Substitutions in a nanobody against a helix-turn-helix transcriptional regulator

The target was a helix-turn-helix transcriptional regulator from Hyphomicrobiales.

Target sequence: MELEIAAGMFDALGNPTRLRILHHLANAGEQGMPVGALQAEIGIPNSTLSHHLAKLANVGLVSQERRATTLVCRIVGETLSTLSTYLANPRPKAG

Starting nanobody, numbered sequentially along the chain: EVQLVESGGGLVQPGGSLRLSCAASGRIAVILRMGWYRQAPGKGRELVAGIRTGDGTAGYADSVKGRFTISRDNAKNTLYLQMNSLRPEDTAVYYCAFRLLVSDGGPLPLRDYWGQGTLVTVSS

The predicted pose of the binder on its target:
């Protein structure tokens, strides 16, 4: 994983609201949860939640899938696992 | 514009071996997962073997454990499947698939890419 990509992911995680979003999505598992249900749990305005979800999605930590009129949000476990391995080995990988 | 190209399929006798290759090209930001799938005639596509690139963990379908080995060449973005002790029931079209974050000049969209498939026939 390139340094700049990892730094962007950590920047997205460096926010209490986005960490709470990730905790709810982790508890929802592979099925994820509708954005309306997530808003009810977090208790913030739609536009604010959309902004936070975009920050997480832009770095591949969250995926969003449209099902008819519903937007389903999911954590991307593979991205977290890759970032966790990066953090556990902070030296750049030898090329 | 990510492309996956499989090779190495063919006709082999039971008990024989084949090595499949899958070369990835294009603008890749992060490879999150790589895998081999197969689809026998009249059946659904099934996972054969996969690698998570974060921790390097390999997983196998029960039907191929001990006979197949998945591996990668990091320098060439190439995925391999070594198939030993082949059986007629291994006859299928084999597909490679990558889950990755694409370099798109800003956001890193999550995408799944599939190869076109390579036919493996195991026949006595």
């Amino acid at each position: 994983m390139e340094l700049e990509i990892a730094a962007g992911m950590f920047d997205a995680l460096g926010n209490p609201t986005r960490l709470r979003i990730l905790h709810h999505l982790a508890n929802a598992g592979e099925q994820g949860m509708p954005v309306g249900a997530l808003q009810a749990e977090i208790g913030i305005p739609n536009s604010t939640l959309s902004h936070h979800l975009a920050k997480l999605a832009n770095v591949g930590l969250v995926s969003q899938e449209r099902r008819a009129t519903t937007l389903v949000c999911r954590i991307v476990g593979e991205t977290l696992s890759t970032l966790s391995t990066y953090l556990a080995n902070p030296r750049p990988k030898a090329g | 514009e990510v492309q996956l190209v499989e090779s190495g399929g063919g006709l082999v006798q039971p008990g024989g071996s084949l090595r499949l290759s899958c070369a990835a090209s294009g603008r890749i930001a992060v490879i999150l997962r790589m895998g081999w799938y197969r689809q026998a005639p009249g059946k659904g596509r099934e996972l054969v073997a996969g690698i998570r690139t974060g921790d390097g963990t390999a997983g196998y379908a029960d039907s191929v454990k001990g006979r197949f080995t998945i591996s990668r060449d990091n320098a060439k973005n190439t995925l391999y499947l070594q198939m030993n002790s082949l059986r007629p029931e291994d006859t299928a079209v084999y597909y490679c698939a990558f889950r990755l974050l694409v370099s798109d000049g800003g956001p890193l969209p999550l995408r799944d890419y599939w190869g076109q498939g390579t036919l493996v026939t195991v026949s006595s």

Nothing was measured experimentally; all structures and binding effects are computational predictions.

The first variant made two substitutions in CDR3 of the starting template, L101I and P107D. L101 had rested against target G60, and P107 against target N58. Our model estimated that the pair greatly diminished binding. The complex could not be modelled reliably, so either the reshaped hydrophobic side chain or the new negative charge could have been responsible.

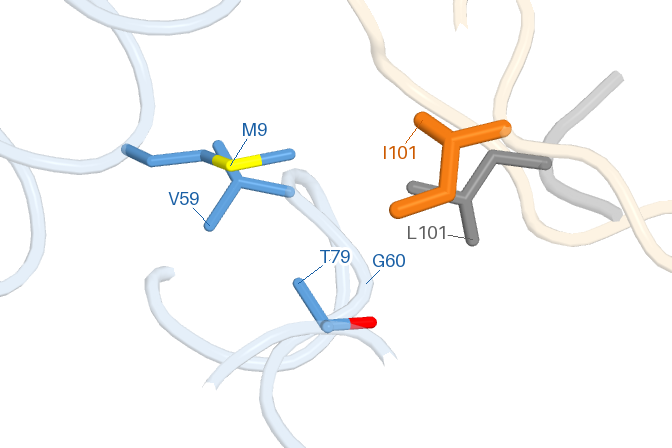
L101I near target M9, V59, G60 and T79, with the old side chain gray, the new one orange and target residues blue. Here and below, any dashes link polar atoms that lie close in one sampled model; some don't hold up in repeat predictions, and the text doesn't count them.

V30S altered a CDR1 valine that lay against target I5. The predicted consequence was much weaker binding. No dependable binding arrangement emerged. Serine is smaller and polar, so it probably gave up a useful hydrophobic contact with the isoleucine.

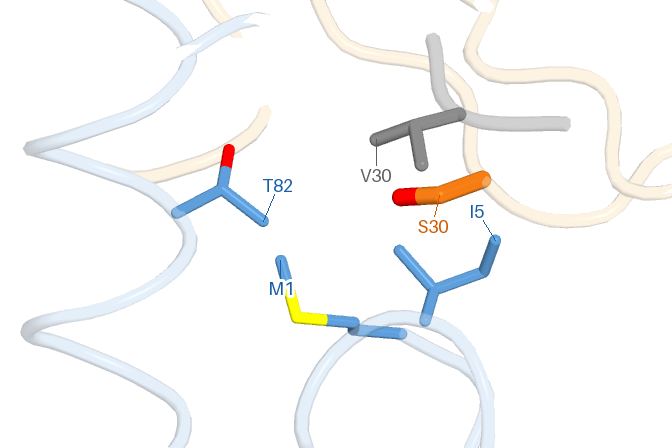
V30S with target M1, I5 and T82.

P107R replaced the CDR3 proline beside target N58. The modelled interaction benefited, and this variant became the template. R107 kept the contact and added a hydrogen bond to N58, while binder L108 gained contact with target V59. Arginine can donate hydrogen bonds to an asparagine, and removing the rigid proline may also have let the loop settle closer.

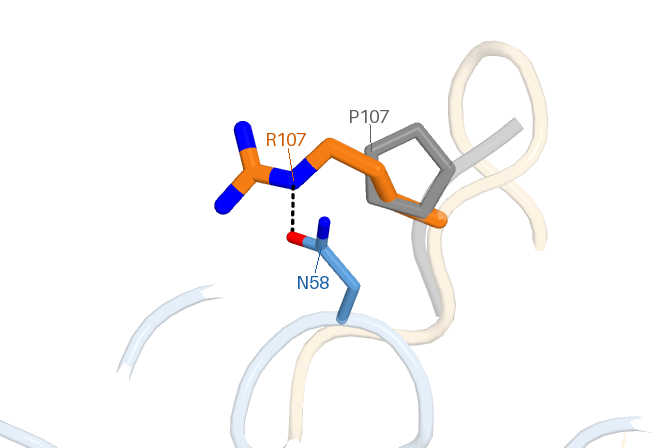
P107R beside target N58.

L108Y and L110V came together in CDR3. L108 had touched target V59 and formed a backbone-to-backbone hydrogen bond with target N58, while L110 lay against target V76. With both substitutions, the binder was predicted to grip better, and they entered the template. Y108 exchanged V59 for target I5, kept the N58 bond and added a backbone bond to target G60. V110 touched target S63 as well as V76. A long aromatic side chain and a compact aliphatic one may have seated the loop better, though their contributions were not separated.

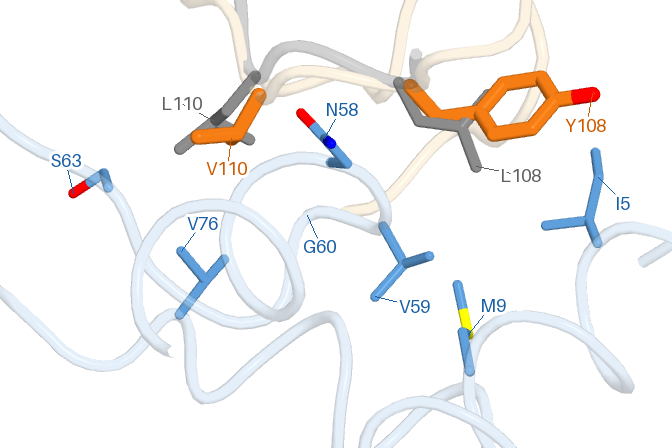
L108Y and L110V among target I5, M9, N58, V59, G60, S63 and V76.

The next variant combined L100G and V110L in CDR3. L100 had no persistent contact with the target, whereas V110 met target S63 and V76. It performed worse than the template in the predictions. G100 likewise made no lasting contact, L110 retained only V76, and binder Y108 lost its backbone bond to target G60. Leucine may have fitted less snugly, or glycine may have made the loop too flexible.

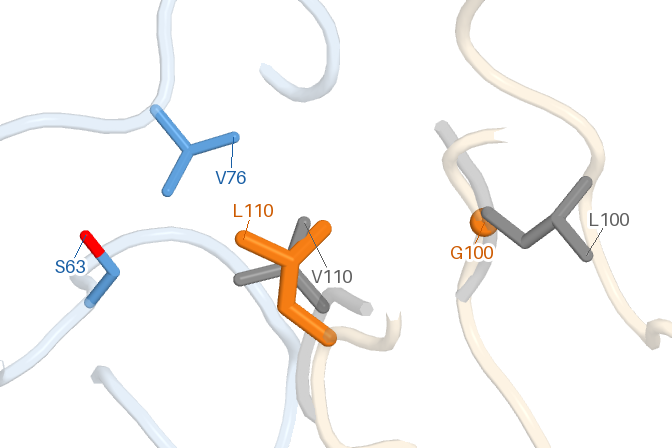
V110L and L100G, with target S63 and V76.

L32Y in CDR1 and L101Y in CDR3 replaced leucines that contacted target E78 and G60, respectively. The model suggested that they made a far looser binder than the template. It could not place the nanobody with confidence. One or both tyrosines may have been too bulky for spaces that accommodated leucine.

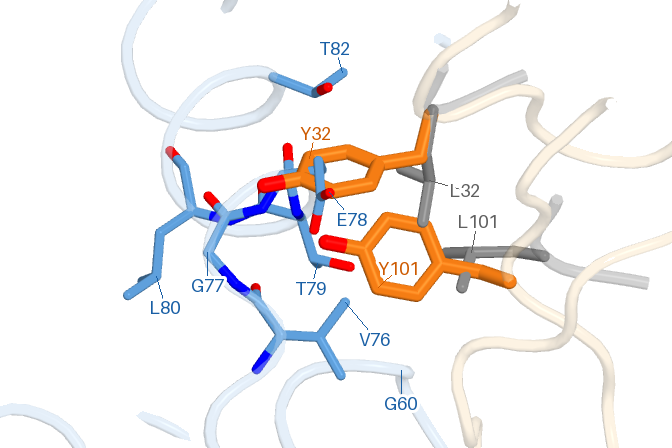
L101Y and L32Y, overlaid on the template's pose, near target G60, V76, G77, E78, T79, L80 and T82.

A29Y was paired with R99E. A29 in CDR1 had only grazed target I5, while R99 in CDR3 formed a salt bridge with target E78. Our model estimated that these substitutions sharply diminished binding. No reliable complex was obtained. Putting a negative charge opposite E78 plausibly turned attraction into repulsion, although the bulk of Y29 may also have mattered.

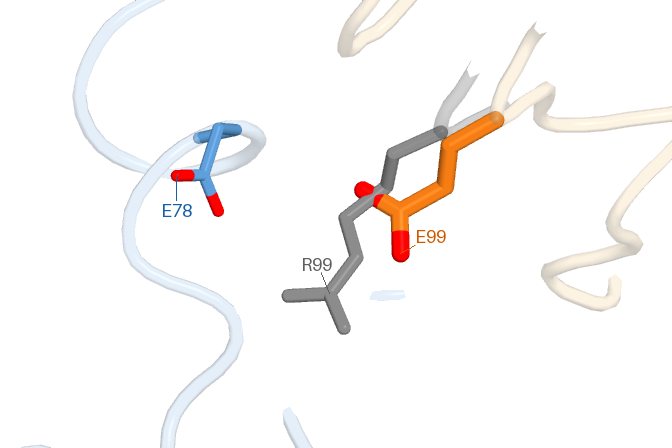
R99E beside target E78.

G54A and A58T both fell in CDR2. The backbone of G54 had hydrogen-bonded to target T85, and binder A58 had no regular partner on the target. The computed consequence was strengthened binding, and both were carried forward. A54 kept the T85 bond and gained contact with target S81, while T58 still did not engage the target. The added methyl group at 54 may have filled a small gap against the helix, but an indirect effect of T58 could not be excluded.

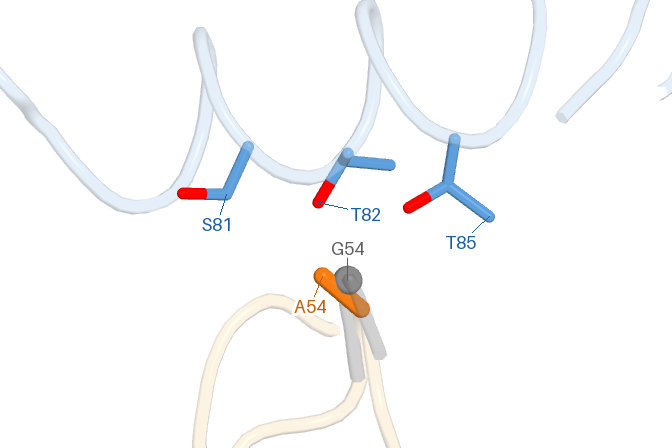
G54A alongside target S81, T82 and T85.

L32D changed only the CDR1 leucine lying against target E78. The predicted interaction suffered severely. The model found no trustworthy arrangement for the pair. Aspartate probably lost the packing that leucine supplied, and it would also bring a like charge close to the glutamate.

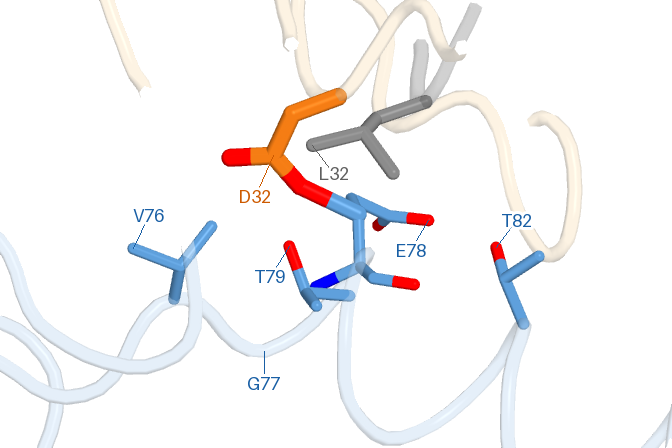
L32D near target V76, G77, E78, T79 and T82.

A29T and V110I each enlarged a side chain modestly. A29 had brushed target I5, and V110 sat against target S63 and V76. With these substitutions, the binder was expected to grip far worse. Its position on the target became uncertain, leaving no contacts to explain so large an effect. Either site may have had little room to spare.

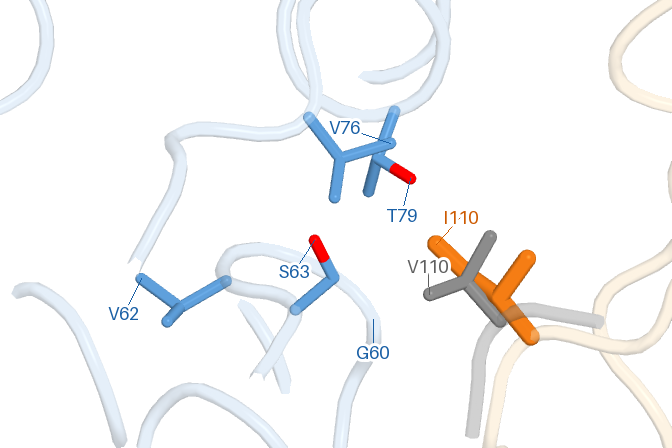
V110I near target G60, V62, S63, V76 and T79.

R33Y in CDR1 and R99K in CDR3 replaced the arginines that formed salt bridges with target E78. Against the target, this variant was predicted to perform worse than the template. Y33 made no sustained contact, and K99 touched E78 without forming a salt bridge. The loss of charge pairing was the likely cause, and it suggested that lysine does not automatically stand in for arginine.

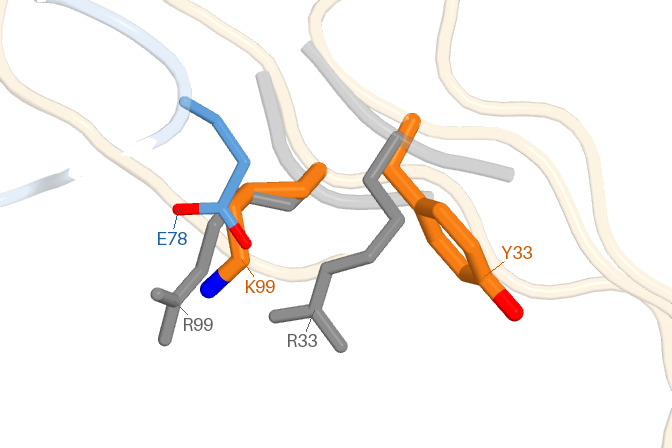
R99K and R33Y around target E78.

A54G and Y108L restored two starting residues. A54 had touched target S81 and bonded through its backbone to T85; Y108 had touched target I5 and made backbone bonds with N58 and G60. By the model's estimate, the result was likely a looser binder than the template. Those hydrogen bonds survived, and L108 contacted target I5 and V59, but G54 no longer reached S81 and binder V110 lost target S63. The smaller side chains probably filled the interface less well.

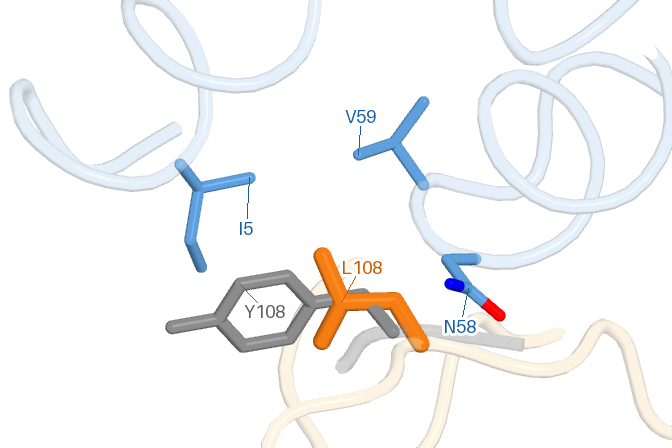
Y108L with target I5, N58 and V59.

L32R placed a positive charge where leucine had contacted target E78. Our model estimated that it greatly diminished binding. Despite the apparent opportunity for a salt bridge, no convincing complex formed in the model. Taken with the aspartate and tyrosine variants, this suggested that position 32 depended on leucine's size and hydrophobicity more than on charge.

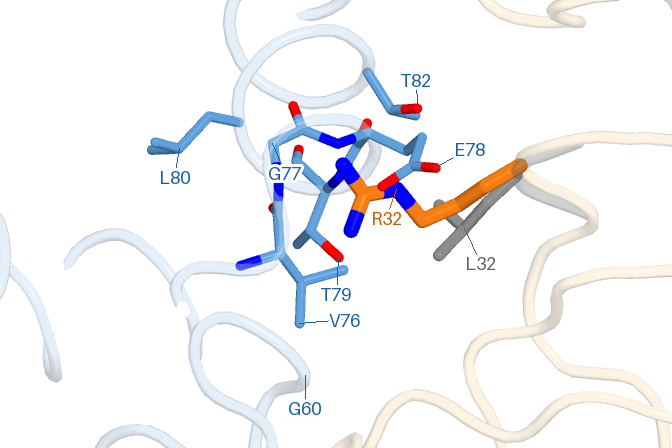
L32R, overlaid on the template's pose, near target G60, V76, G77, E78, T79, L80 and T82.

Y108D replaced the tyrosine that lay against target I5 and made backbone bonds with N58 and G60. The predicted consequence was drastically weakened binding. The nanobody could not be positioned reliably. Aspartate has the same backbone groups, but its short, charged side chain was probably ill suited to the hydrophobic surface that tyrosine and leucine had covered.

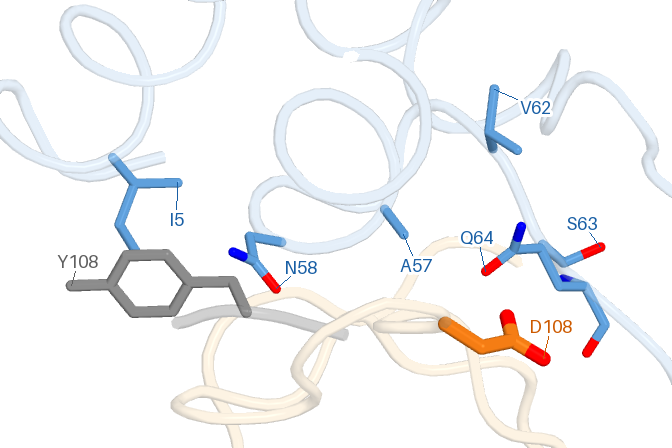
Y108D, overlaid on the template's pose, near target I5, A57, N58, V62, S63 and Q64.

R33K was combined with S103Y. R33 had formed a salt bridge with target E78, while S103 in CDR3 had no consistent target contact. The computed interaction benefited, and this variant became the template. K33 kept the salt bridge and also nestled against E78, while Y103 lightly touched target I5. Binder Y108 lost its backbone bond to target G60 but gained contact with M9 and a hydrogen bond to the backbone of I5. The gain may have come from the closer fit of lysine, the adjustment of CDR3, or both.

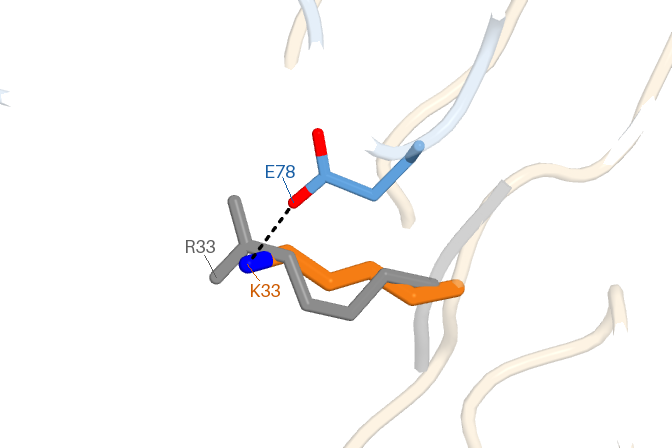
R33K beside target E78.

K33H and A54T followed. K33 had lain against target E78 and paired with its charge, and A54 had touched target S81. With these substitutions, the binder was predicted to grip worse. H33 had no stable contact, although T54 reached target T82 as well as S81. Histidine is shorter than lysine and mostly uncharged at neutral pH, so the missing salt bridge probably outweighed any benefit from threonine.

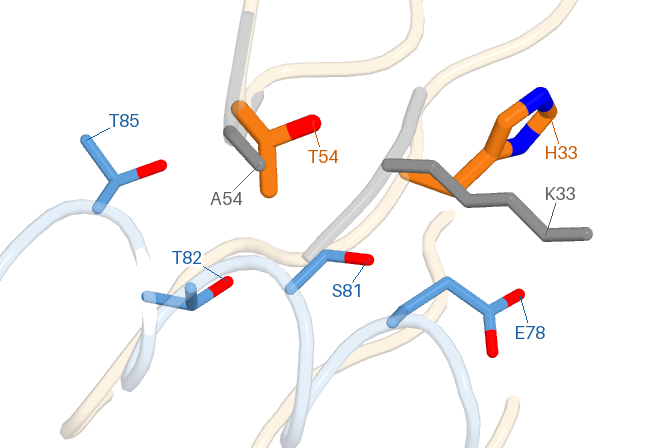
A54T and K33H with target E78, S81, T82 and T85.

Another variant paired K33H with L101S, changing the lysine bridged to target E78 and the leucine resting on target G60. It performed far worse than the template in the predictions. No binding arrangement could be assigned with confidence. The earlier K33H variant had declined less, which suggested that losing the hydrophobic leucine added to the damage, though that variant also carried A54T.

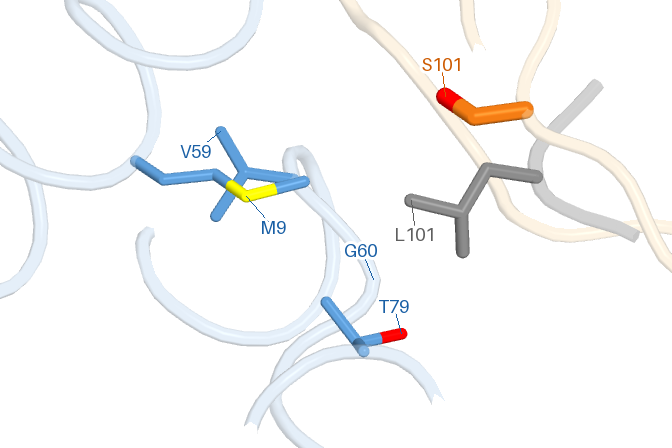
L101S near target M9, V59, G60 and T79.

V30F was combined with Y108V. V30 had contacted target I5. Y108 had covered target I5, M9 and V59 and hydrogen-bonded to the backbones of I5 and N58. The model indicated that the pair likely made a far looser binder than the template. F30 touched target M1 and T82 instead of I5, and V108 made only backbone bonds, to N58 and G60. Binder L101 also lost target G60, and V110 lost target S63. Backbone bonding apparently could not compensate for the lost packing, though the two substitutions were not tested separately.

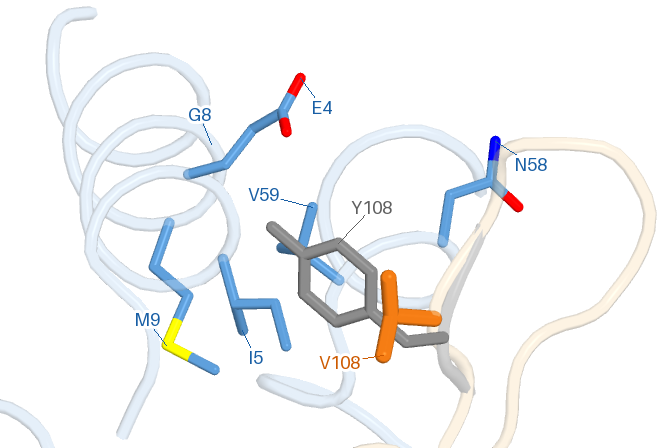
Y108V near target E4, I5, G8, M9, N58 and V59.

The best design overall was the template carrying R33K, G54A, A58T, S103Y, P107R, L108Y and L110V. It had a confidently modelled interface and was predicted to bind far better than the starting nanobody.

Final sequence: EVQLVESGGGLVQPGGSLRLSCAASGRIAVILKMGWYRQAPGKGRELVAGIRTADGTTGYADSVKGRFTISRDNAKNTLYLQMNSLRPEDTAVYYCAFRLLVYDGGRYPVRDYWGQGTLVTVSS

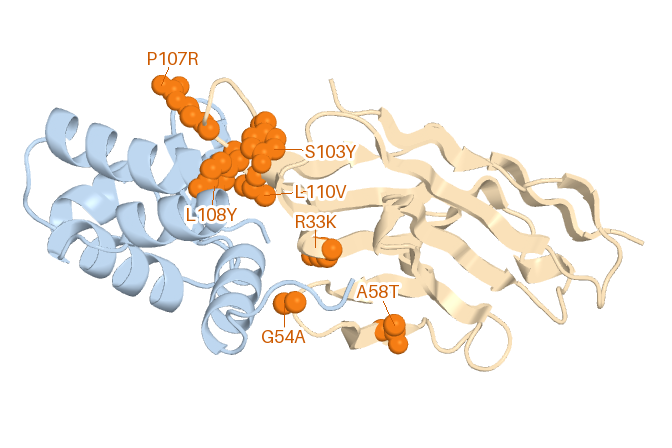
The whole final complex, with the target pale blue, the binder pale orange and side chains that differ from the start as orange spheres.

For this target, the predictions favored hydrophobic cover over its I5, M9 and V59, supplied by a tyrosine at binder position 108 and, for I5, a valine at 30. They favored positive charges at target E78, from lysine at 33 and arginine at 99, with leucine at 32 lying alongside. Elsewhere, the preferred binder residues were leucine at 101 against target G60, valine at 110 against target S63 and V76, and alanine at 54 against target S81. Arginine was favored over proline at 107, beside target N58, although its hydrogen bond did not persist in the final model, whereas the backbone bond from 108 to N58 did.

The predictions argued most clearly against serine at binder position 30, either charge at 32 and aspartate at 108. Less directly, because the substitutions came in pairs, they argued against removing the positive charge at 33 or 99, replacing L101, shrinking Y108 and enlarging A29 or V110.